# A minibinder against a DUF4258 domain-containing protein

The target was a DUF4258 domain-containing protein from Streptomycetaceae.

Target sequence: MTEVFFSDEAEKMRAELTAGEGLAVSGIRTALMLEPRQGERRAGYDPAVEDYVVRLAEETTRGRGISVLYRYHHTMDAVLITWLVVGP

Starting binder sequence: DRELFEKLIKSFFNFLGKDDREALAVLRKYVFKMREVAKTSRSETIIKITRLAGETLEAGEKELN

All structures and changes in binding described here were predicted by computation, and none was measured.

## The helices facing target F5 and M76

Trial 1 made the mutation E6W in the starting binder, and computed binding fell sharply. E6, in helix 1, had rested against target F5, but the variant could not be placed reliably on the target. Although tryptophan can stack with phenylalanine, its double ring may have been too large here. The starting design remained the incumbent, the best so far.

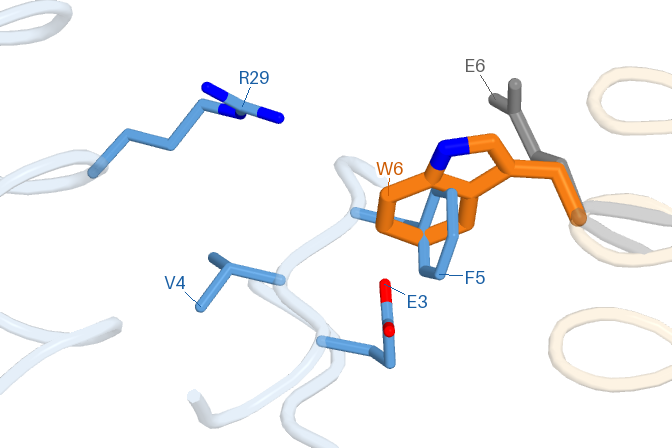
E6W laid onto the earlier pose near target E3, F5 and R29, with the old side chain gray, the new one orange and target residues blue. Here and below, any dashes link polar atoms that lie close in one sampled model; some don't hold up in repeat predictions, and the text doesn't count them.

Trial 2, K48I/I49M in helix 3, was predicted to weaken binding greatly. Binder I49 had packed against target M76, while K48 only grazed target T75 and M76. No dependable complex emerged. Replacing a branched side chain with flexible methionine may have loosened the packing, or losing the lysine's charge may have mattered.

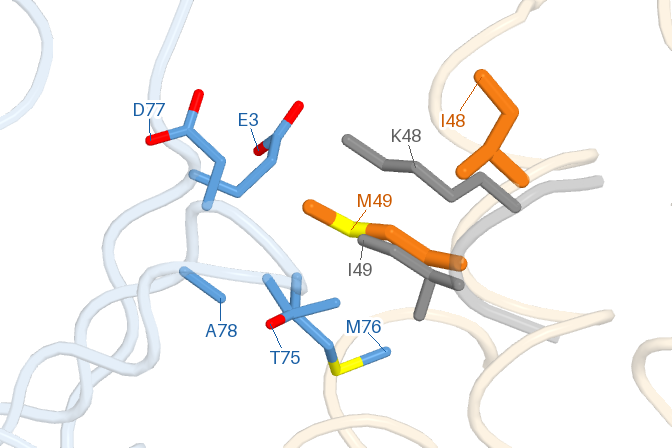
K48I/I49M beside target T75, M76 and D77.

In trial 3, I9Y/L16A/K48W sent computed binding far down. Binder I9 had lain against target F5. L16 had made only glancing contact with target D46, V49 and H73, as had K48 with target T75 and M76. The variant's position was uncertain, so crowding by the two new aromatics could not be distinguished from the loss of the leucine.

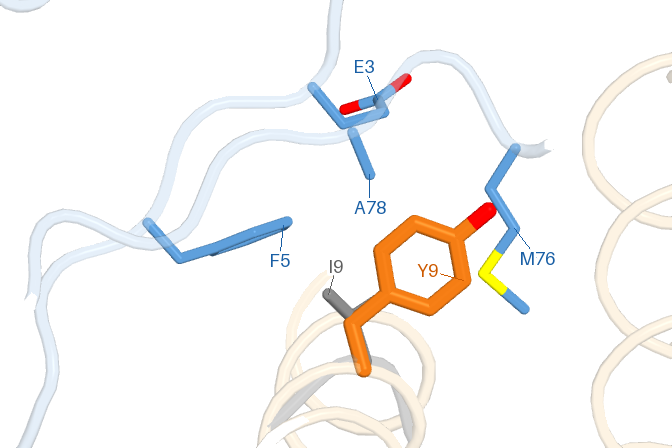
I9Y laid onto the earlier pose near target F5, M76 and A78.

Trial 4 tested I9V, which left predicted binding essentially unchanged. Valine met target F5 just as isoleucine had, suggesting that a smaller branched hydrocarbon was enough to cover that part of the ring. The incumbent stayed.

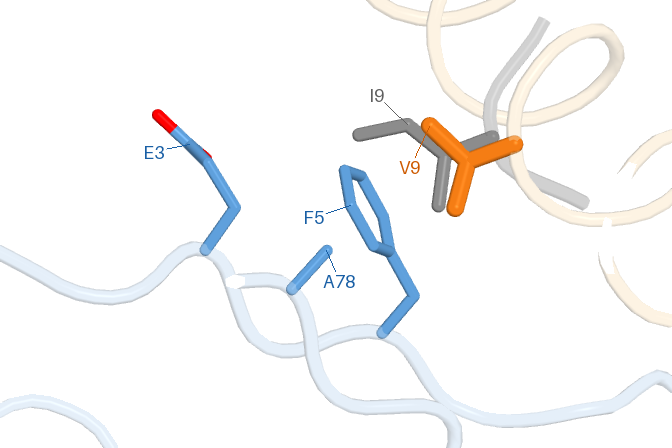
I9V with target E3, F5 and A78.

Trial 5 combined I9V/G17E/L52I and was predicted to strengthen binding greatly. Binder V9 kept the contact with target F5, and I52 took over the leucine's packing against target T75 and M76. Binder G17 had brushed target Y45 and R71, whereas E17 brushed only R71.

These similar contacts did not explain so large a gain. Glutamate favors a helix more than glycine does and complements arginine's charge, while isoleucine may have fitted its patch better. Since I9V alone had been neutral, one or both of the other mutations probably mattered. All three were carried forward in the new incumbent.

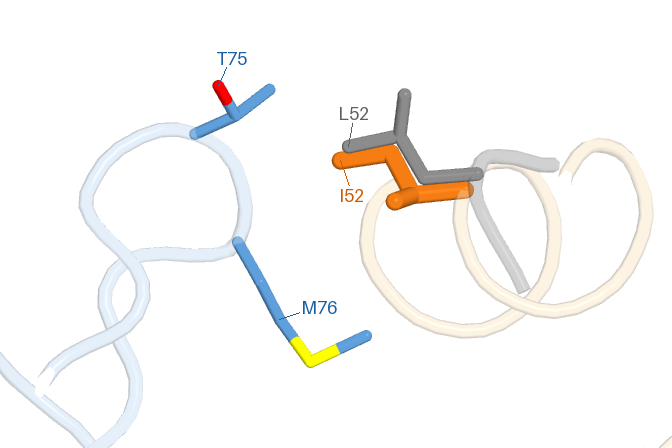
L52I beside target T75 and M76.

## Helix 1 along the target's strands

With F13Y/K48L/I52F in trial 6, computed binding dropped steeply. Binder F13 had nestled among target R71, H73, A78, V79 and L80. In helix 3, I52 had leaned on target T75 and M76, with K48 at the fringe of that patch. No trustworthy arrangement was found for the variant. Tyrosine's hydroxyl may have been hard to bury, though either helix 3 mutation could also have been responsible.

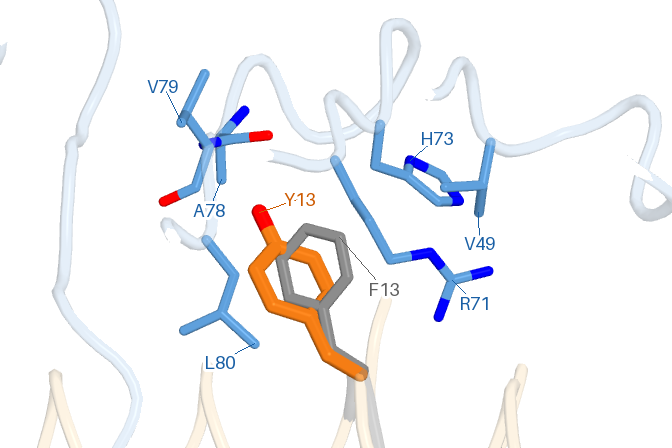
F13Y laid onto the earlier pose among target R71, H73, A78, V79 and L80.

Trial 7 introduced R2K/K10Y, and the prediction was much weaker binding. Binder K10 had formed a salt bridge with target D8 and a hydrogen bond to the backbone of target F6. Binder R2 had sat near the like-charged target R29, a repulsion that lysine would not remove. The variant's contacts were unresolved, but tyrosine could not supply the charge for the D8 bridge, a plausible cause of the loss.

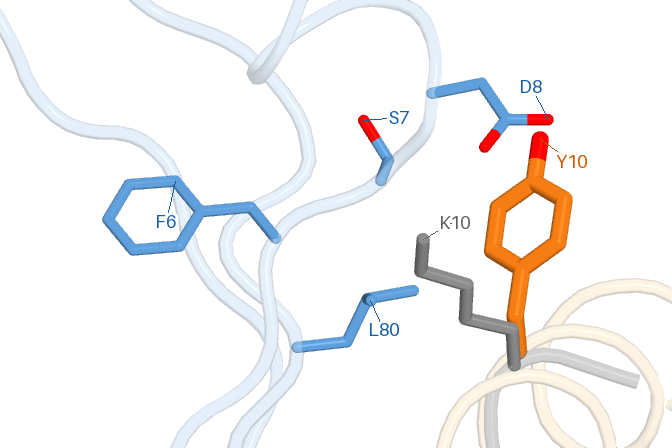
K10Y near target F6, S7, D8 and L80.

Trial 8, the single mutation F12H, raised computed binding. Binder F12 had touched target H73 and M76, whereas H12 packed against M76 alone. Meanwhile, binder F13 gained a contact with target M76, and binder R2 was no longer close to target R29. The smaller ring may have let helix 1 settle more favorably. F12H joined the incumbent.

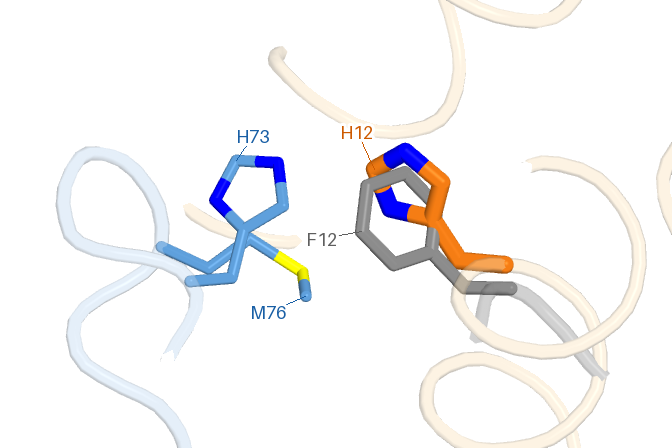
F12H next to target H73 and M76.

In trial 9, E6Q/F13Y/E17R was predicted to weaken binding severely. In the incumbent, E6 lay against target F5, F13 filled its site between target R71 and L80, and E17 now formed a salt bridge with target R71. The variant had no well-defined binding mode. Arginine at position 17 would have turned an attraction into a repulsion, and F13Y again came under suspicion, but no mutation was isolated.

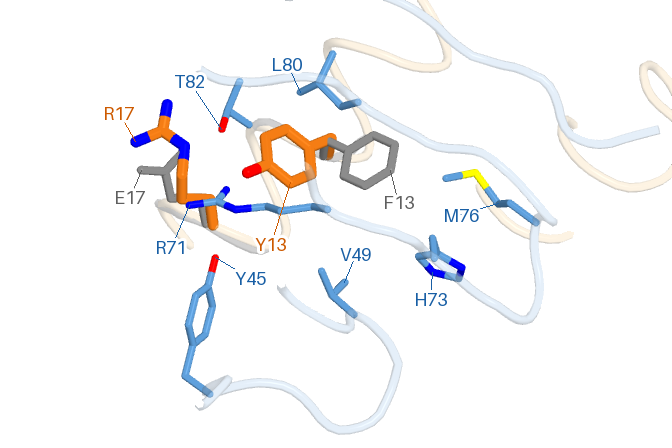
F13Y/E17R laid onto the earlier pose near target Y45, R71, H73 and L80.

Trial 10 paired R2K/F13W, and computed binding went far down. In this incumbent, R2 bridged to target E3 and lay across target F5, while F13 touched target R71, H73, M76 and the stretch from A78 to L80. The new complex was too uncertain to interpret. Tryptophan may have overfilled the phenylalanine's site, and lysine lacks the flat charged group with which arginine can engage both a carboxylate and a ring.

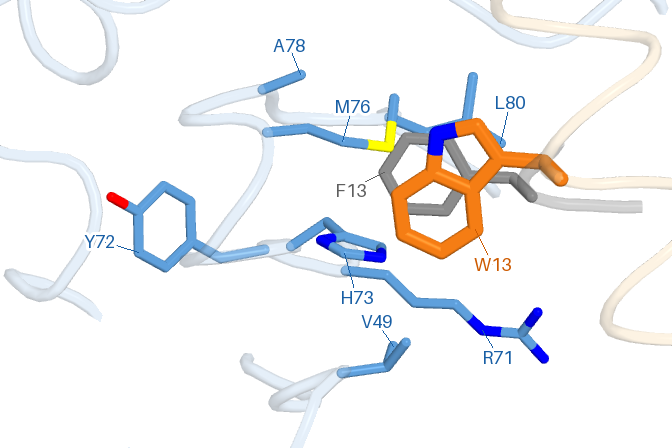
F13W among target R71, H73, M76, A78 and L80.

For trial 11, E6F/V9F, a large loss of binding was predicted. Both original binder residues had packed against target F5, and with phenylalanines in their place no convincing fit was found. Together with E6W and the variant containing I9Y, this suggested that there was little room for more rings around target F5.

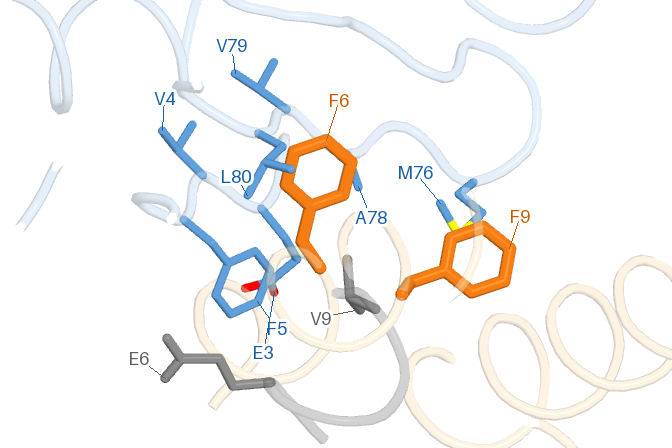
E6F/V9F laid onto the earlier pose near target E3, F5, A78 and L80.

## The charged patches at target D46, E3 and D8

Trial 12 placed D19R in the loop after helix 1, and computed binding held about level. Binder D19 had no consistent partner on the target, whereas R19 formed a salt bridge with target D46. The attraction may have been offset by the cost of shedding water and ordering a long side chain. The incumbent was retained.

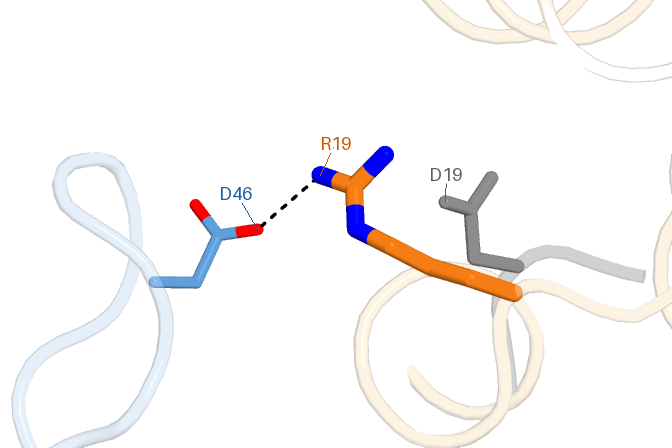
D19R with target D46.

Trial 13, F5L/T45K/I49V, made no appreciable difference to predicted binding. Binder L5 preserved the packing against target E3 and F5, and V49 preserved that against target M76. Binder K45 touched target E3 as threonine had, adding a salt bridge to it and a hydrogen bond to the backbone of target M1.

Elsewhere, binder H12 picked up target H73, binder F13 lost target M76, and binder R2 came close to target R29 again. Gains and losses may have cancelled, or each may have been small. None of these mutations was kept.

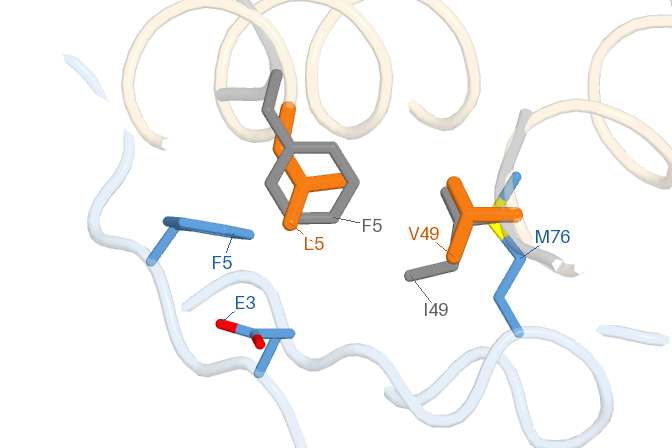
F5L/I49V beside target E3, F5 and M76.

Trial 14 brought in R2Y/V9F/K10Y, and computed binding plunged. Binder R2 and K10 had bridged to target E3 and D8, respectively, and both R2 and V9 had touched target F5. The variant could not be positioned with any certainty. Removing both positive charges while enlarging residue 9 probably harmed charge pairing, fit or both.

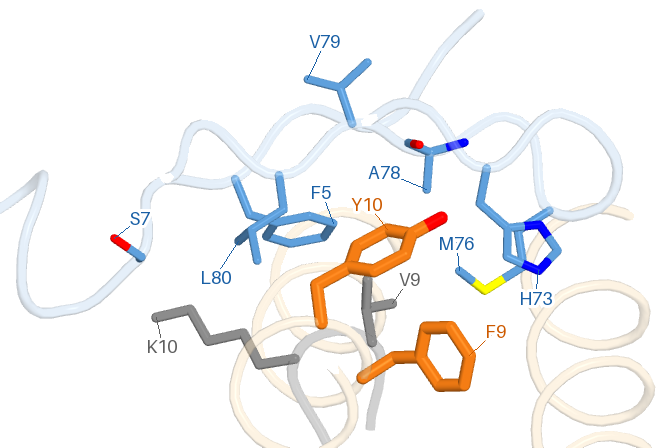
V9F/K10Y laid onto the earlier pose near target F5, S7, A78 and L80.

## The surface around target H73 and M76

In trial 15, R2H/F13N was predicted to weaken binding by a wide margin. No reliable model showed what became of binder R2's contacts with target E3 and F5, or of F13's broad packing. Small, polar asparagine would probably have left the phenylalanine's site underfilled, while a shorter, mostly neutral histidine would have been a poor partner for target E3.

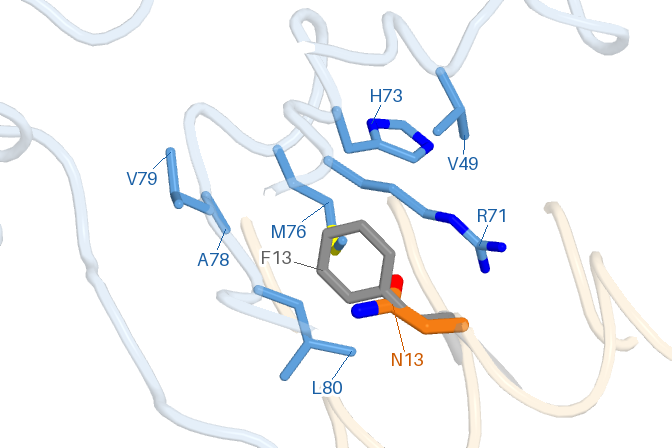
F13N laid onto the earlier pose among target R71, H73, M76, A78 and L80.

Trial 16 combined H12V/D19R, and computed binding went up. Binder V12 packed against target M76 as histidine had, and R19 again reached target D46, where aspartate had made no lasting contact. Because D19R alone had changed little, the gain probably came from valine, by itself or together with the arginine. A compact nonpolar side chain would suit methionine, in line with the earlier gain from shrinking residue 12. Both mutations entered the incumbent.

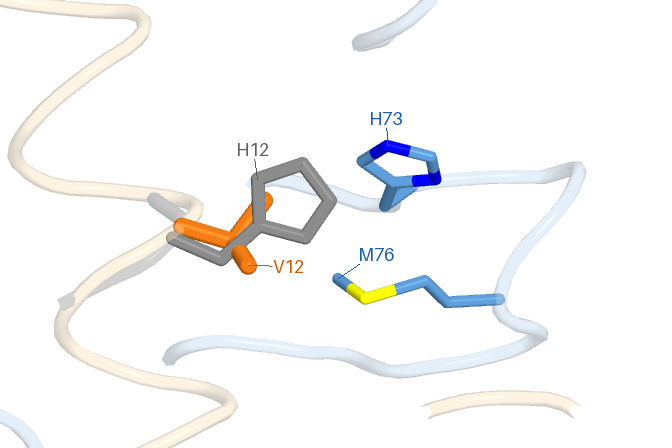
H12V next to target H73 and M76.

Trial 17 tested F13H alone, and predicted binding fell drastically. Binder F13 had contacted target R71, H73, M76, A78, V79 and L80, and this one substitution left no credible bound structure. Histidine was probably too small and polar for the site. The same exchange had helped at position 12, showing how different the needs of adjacent positions could be.

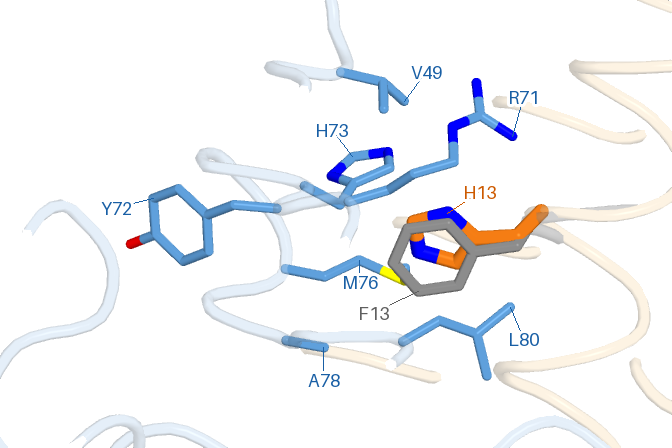
F13H laid onto the earlier pose among target R71, H73, M76, A78 and L80.

## The interface as a whole

The best design overall came from trial 16 and carried I9V/F12V/G17E/D19R/L52I relative to the start. It was predicted to bind far more strongly than the starting design, and its interface was modelled with confidence.

Final binder sequence: DRELFEKLVKSVFNFLEKRDREALAVLRKYVFKMREVAKTSRSETIIKITRIAGETLEAGEKELN

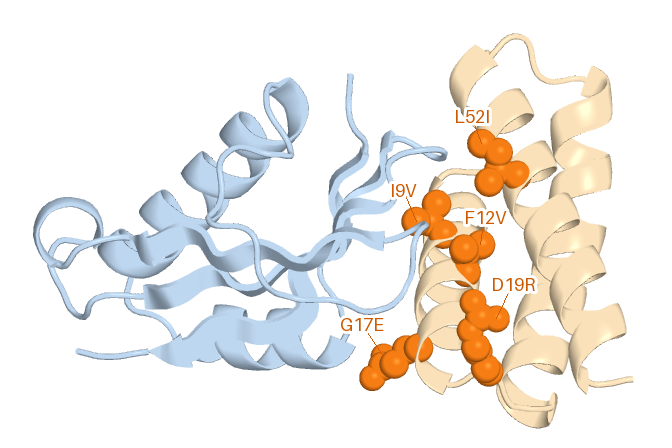
The final complex, with the target pale blue, the binder pale orange and side chains that differ from the start as orange spheres.

The predictions favored an interface carried mainly by helix 1, with phenylalanine at binder position 13 set among target R71, H73, M76 and A78 to L80. Around it they favored compact nonpolar side chains: valine or isoleucine at position 9 against target F5, and valine at position 12 against target M76. Binder F5 and E6 added packing on target F5. From helix 3, T45 met target E3, I49 met target M76, and I52 met target T75 and M76.

The favored designs also kept binder R2 and K10 opposite target E3 and D8. Glutamate at position 17, near target R71, belonged to the large predicted gain, though its own share was unknown. Extra salt bridges from binder positions 19 and 45 were tolerated without a clear benefit of their own.

The predictions argued against replacing binder F13, placing aromatic rings at positions 6 and 9, and giving up R2, K10 or K48. Most of those warnings rested on combined mutations, and only E6W and F13H were each predicted to weaken binding greatly on their own.